A binder at this site on an actinomycete MxaD family protein had to suit two kinds of chemistry at once: a helical stretch rich in aromatic, water-avoiding side chains, and the charged arginines and aspartate set among them. The binder was a nanobody of 123 residues. All structures were computer models, and every effect on binding was predicted from those modelled interfaces rather than measured.

Target sequence: MSGTQSYDVTAESSAPPAAVWALLLDARSWPVWSRVGSLEVAASQGLSADGRDEVGAVRAFRTGKTVTKERITALDPERRFAYEGVDVPVMLDYQASVDLCETPGGGTRIRWHGTYRVGKGSAWIFRWYLRRFMRDMATGLAGHAGGPVRRP

Starting nanobody: QVQLVESGGGLVQAGGSLRLSCAASGRIDDSTLLAWFRQAPGKEREFVAAVDWEGDTYYADSVKGRFTISRDNAKNTVFLQMNSLKPEDTAVYYCAAFDFSLSYDFYDFYIYWGQGTQVTVSS

Numbering ran sequentially along each chain, not by an antibody scheme. Every mutation was in the nanobody, and each round started from, and was compared with, the best design so far, called the template.

Round 1 tried L33F in CDR1, and the predicted effect was neutral. Phenylalanine lay against target W124, I125 and W128, just as leucine had, so this hydrophobic patch appeared to accept either. Leucine stayed.

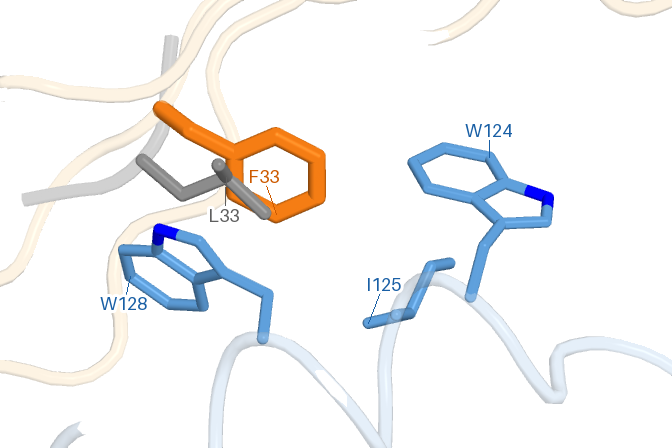
L33F beside target W124, I125 and W128, with the old side chain gray, the new one orange and target residues blue. Dashes in these pictures mark polar contacts in a single prediction; the discussion ignores those that don't recur across predictions.

Round 2 combined L33K with Y104W in CDR3, for a predicted loss. The model could not place the variant reliably. L33 had sat among hydrophobic side chains, where a charge would be costly, and Y104 had hydrogen-bonded to target R35 and D136, which tryptophan might not reproduce. Either mutation could have been responsible, and both were dropped.

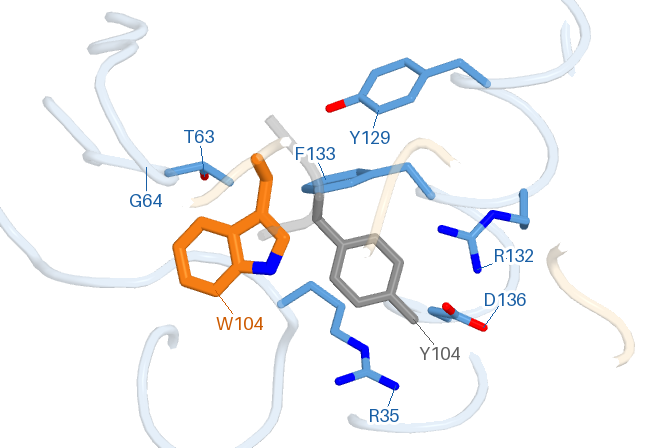
Y104W laid onto the earlier pose, near target R35, Y129, F133 and D136.

S31R in CDR1 and D52Y in CDR2 left the nanobody about as likely to bind, by the model, in round 3. Position 31 stayed at the fringe of the interface. Y52 gave up the aspartate's salt bridge to target R131 but hydrogen-bonded to target R127 and the W124 backbone, perhaps an even trade. The template was unchanged.

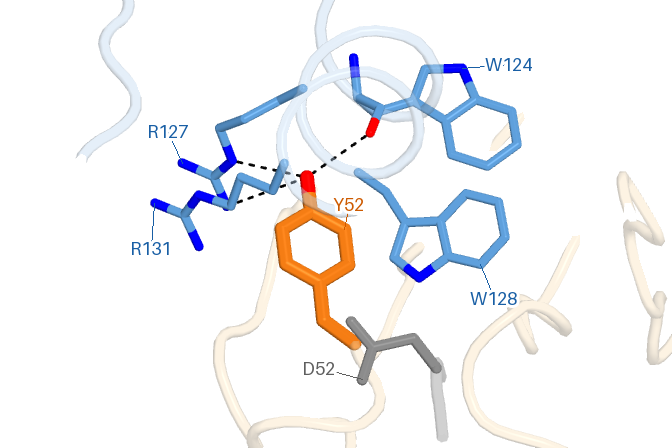
D52Y with target W124, R127, W128 and R131.

Round 4 paired D56W in CDR2 with F106I in CDR3 and gave a predicted gain. W56 rested against target R131 in place of a salt bridge, as an aromatic face can on arginine. I106 still met target F126 and Y129 but lost V90, I125 and a backbone hydrogen bond. Neither mutation could be credited alone, and both entered the template.

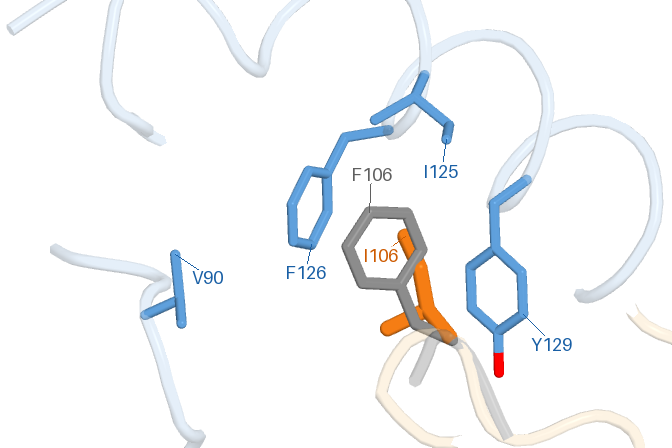
F106I among target V90, I125, F126 and Y129.

In round 5, T32Y, F100Y and the reversion I106F had a positive predicted effect. F100 had touched target I125 and W128, whereas Y100 lay among W128, Y129, R132 and F133 and hydrogen-bonded to R35 and D136, the partners binder Y104 had at the start. A ring tipped with a hydroxyl plausibly suited this partly polar spot, though its share of the gain was unknown. F106 met target T68, Y129 and F133, while Y32 only grazed W128. All three were carried forward.

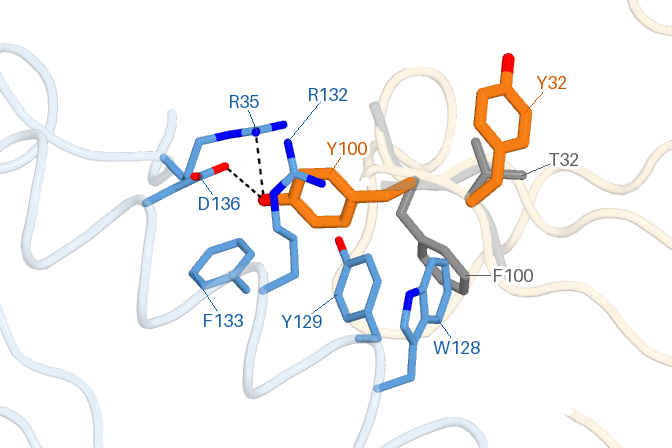
F100Y and T32Y, with the old binder laid onto the new pose, near target R35, W128, Y129 and D136.

F106H, in round 6, brought a large predicted loss and was discarded. Histidine still reached target T66, V90, F126 and Y129, but binder S103 and D105 lost their backbone hydrogen bonds to Y129. Since both phenylalanine and isoleucine had served here, the likely problem was a polar ring in a largely hydrophobic setting.

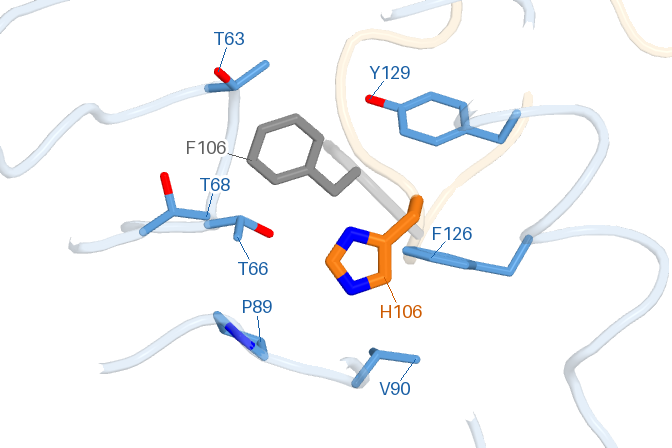
F106H near target T66, T68, V90, F126 and Y129.

With F109G in CDR3, round 7 made the nanobody far less likely to bind, by the model. F109 had leaned on target I125 and Y129, and the variant had no dependable placement. Glycine removed that hydrophobic surface and may also have loosened the loop, so phenylalanine stayed.

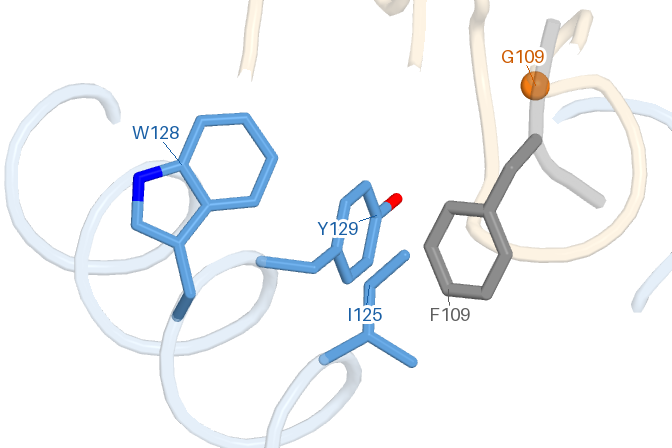
F109G beside target I125, W128 and Y129.

Round 8 introduced L33K, D52E and Y100R, with a strongly negative predicted effect. No trustworthy complex emerged. Lysine would have faced target W124 and W128, and arginine would have replaced a hydrogen-bonding ring beside the positive target R35 and R132. D52 had only brushed W128. The causes could not be separated, and none of the mutations was kept.

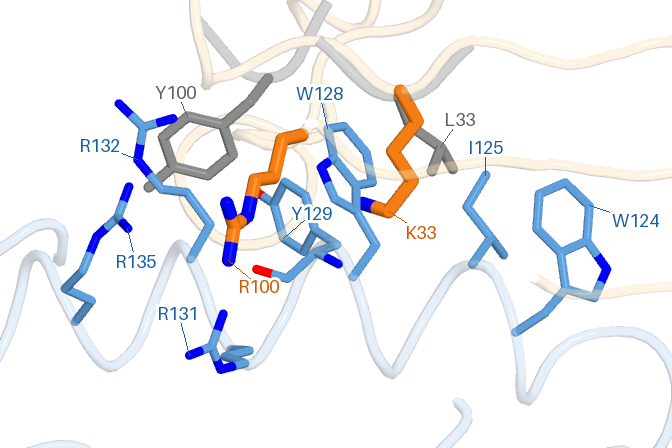
Y100R and L33K laid onto the earlier pose, near target W124, W128, Y129 and R132.

Y32F made no appreciable predicted difference in round 9. Either ring only skimmed target W128, so the hydroxyl seemed to do little. The template kept tyrosine.

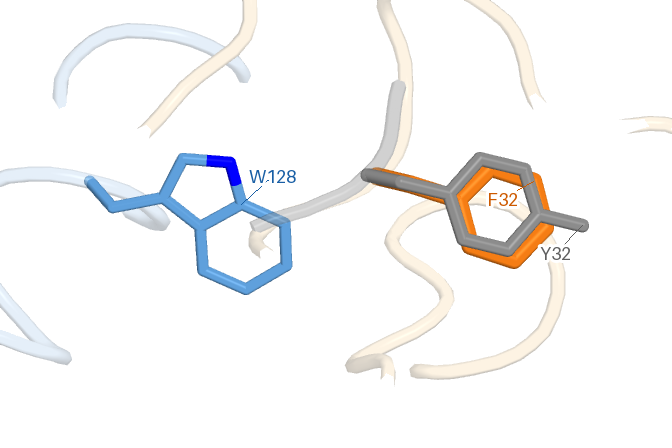
Y32F beside target W128.

Round 10 tested F109W, and the predicted loss was large. The model could not settle on an arrangement for the complex. With glycine also poorly tolerated, the space by target I125 and Y129, or the fold of CDR3 itself, seemed to need something close to phenylalanine's size. F109 remained.

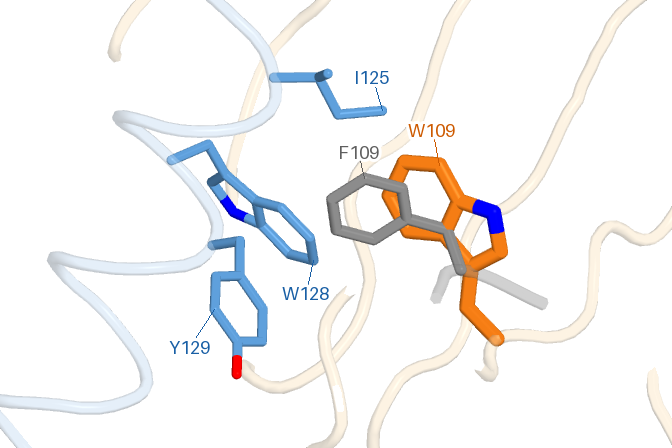
F109W next to target I125, W128 and Y129.

The reversion W56D, in round 11, had an essentially neutral predicted effect. Tryptophan's contact with target R127 gave way to a salt bridge with R131, and binder E54 gained one with target R132. An aromatic face and an acid apparently served about equally beside these arginines. W56 was retained.

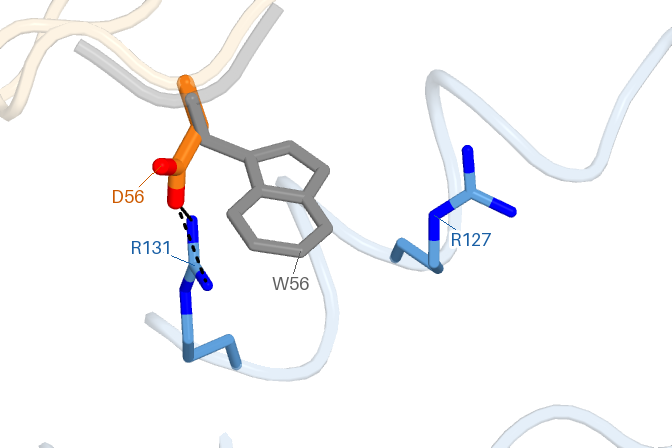
W56D near target R127 and R131.

Round 12 combined Y58L in CDR2 with F98W and Y104G in CDR3, leaving the design much less likely to bind, by the model. Its position on the target became uncertain. Y58 had covered target W124 and R127, and F98 had covered W124, I125 and W128, while Y104 made only glancing contact. Resizing the rings around W124 could have spoiled the fit, as could a more flexible loop. All were dropped.

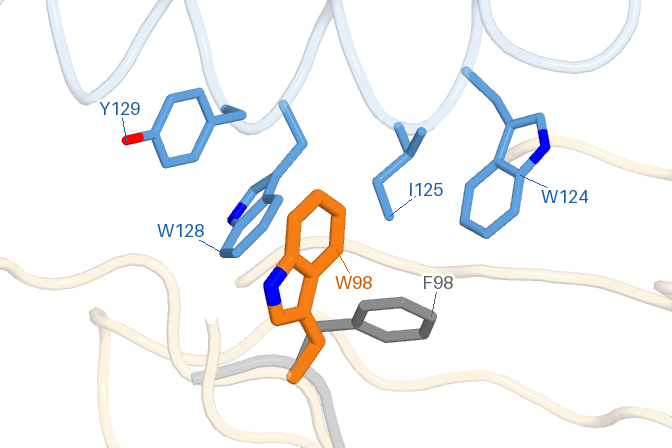
F98W laid onto the earlier pose, by target W124, I125, W128 and Y129.

For Y100W, S103L and Y104W in round 13, the predicted effect was negative. W100 lay against target I125, W128 and Y129 without tyrosine's hydrogen bonds to R35 and D136. W104 moved in beside target R35, R132 and F133 but did not restore those bonds, and L103 touched G64 instead of Y129. Lost polar pairing may have outweighed the added bulk, and the template stood.

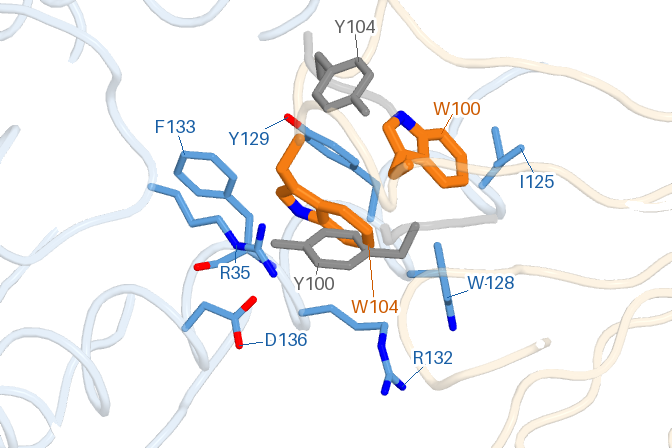
Y100W and Y104W among target R35, W128, Y129, F133 and D136.

D105S with F109W produced a large predicted loss in round 14. Serine lost the aspartate's hydrogen bond to the target K65 backbone, while W109 still touched target I125 and Y129. F109W alone had already caused a large predicted loss, so this said little about D105S. Neither was adopted.

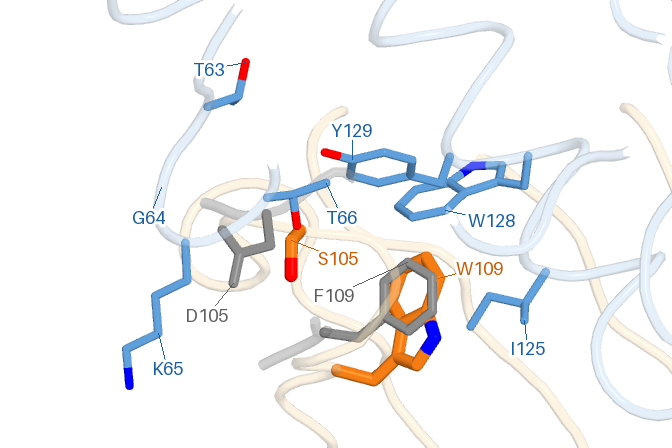
D105S and F109W with target K65, T66, I125 and Y129.

Round 15 made Y110K in CDR3, a predicted gain that became the new template. Neither side chain had lasting contact with the target, so direct contacts did not explain the result. Elsewhere, binder L33 regained target I125, and binder D52 and Y58 closed on target W128, while some other contacts lapsed. An indirect effect on the loop's shape was possible.

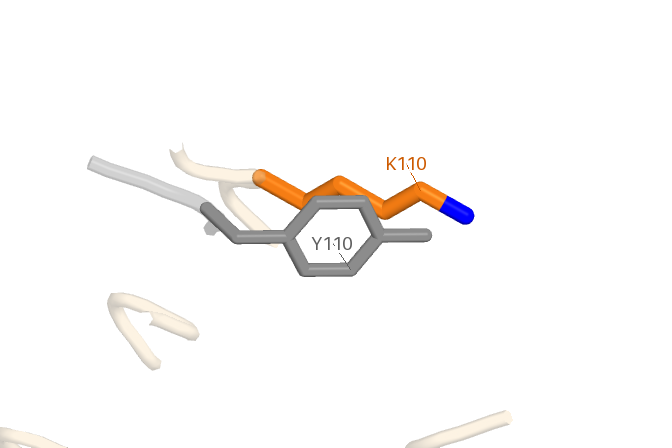
Y110K, with no target residue close enough to be drawn.

After Y104Q in round 16, the nanobody was less likely to bind, by the model. In this template Y104 hydrogen-bonded to target R35 and the side chains of R132 and F133 lay against it. Glutamine merely grazed target G64, and the binder shifted. A polar group without the ring apparently could not hold this spot, so tyrosine stayed.

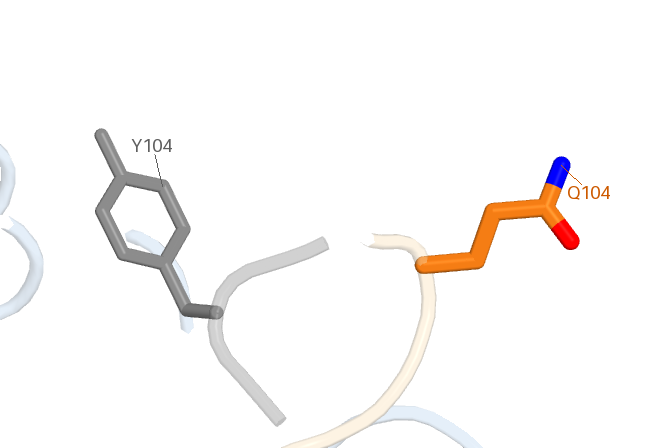
Y104Q, with the old binder laid onto the new pose and no target residue close enough to be drawn.

Round 17 tried L33M, which gave a predicted loss and was not kept. Methionine still met target W124 and W128 but lost I125, and binder S31 and Y104 lost their contacts with target R132. Leucine and phenylalanine had both been able to reach I125, suggesting that a slender, flexible chain filled the patch less well.

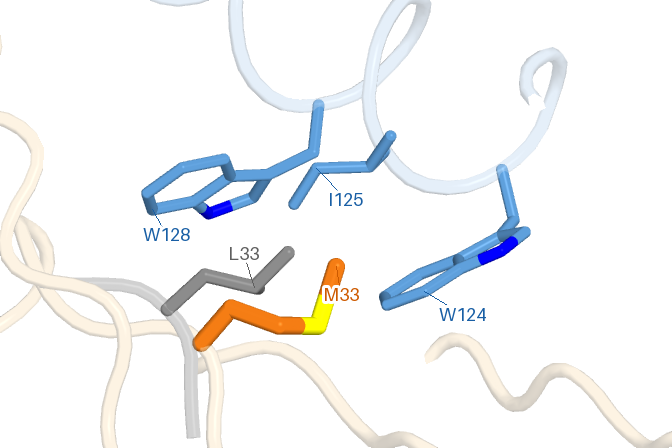
L33M beside target W124, I125 and W128.

The best design overall was the template from round 15, carrying T32Y, D56W, F100Y and Y110K. By the model it was far more likely to bind than the starting nanobody, and its interface was predicted with confidence.

Final nanobody: QVQLVESGGGLVQAGGSLRLSCAASGRIDDSYLLAWFRQAPGKEREFVAAVDWEGWTYYADSVKGRFTISRDNAKNTVFLQMNSLKPEDTAVYYCAAFDYSLSYDFYDFKIYWGQGTQVTVSS

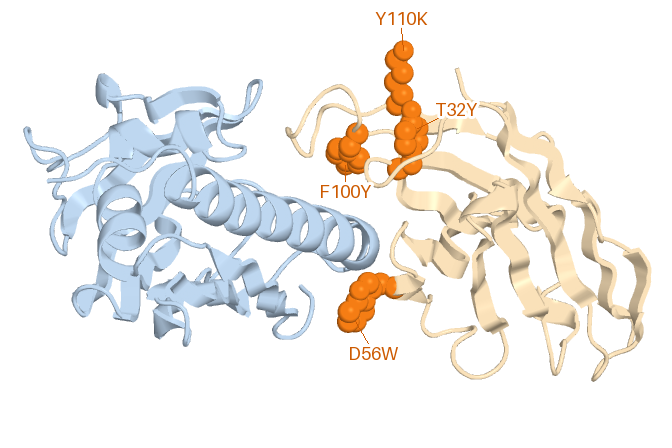
The final complex, with the target pale blue, the binder pale orange and side chains that differ from the start shown as orange spheres.

Overall, the predictions favored a hydrophobic cover for target W124, I125 and W128, built from binder L33, F98, Y58 and Y100 with framework F37, F47 and A50. Position 33 accepted leucine or phenylalanine. Position 106 needed a nonpolar side chain against target F126 and Y129, and position 109 did best as phenylalanine, although it was not among the final design's contacts. The best designs had tyrosines at 100 and 104, with one or the other hydrogen-bonding to target R35. At the rim, binder D30 and E54 paired with target arginines and D105 hydrogen-bonded to target K65 and T66. Position 56 took tryptophan or aspartate, and lysine was preferred to tyrosine at 110.

The predictions argued against histidine at 106, glycine or tryptophan at 109, glutamine at 104 and methionine at 33. Positive charges at 33 or 100 also looked unfavorable, though they were only tried alongside other mutations.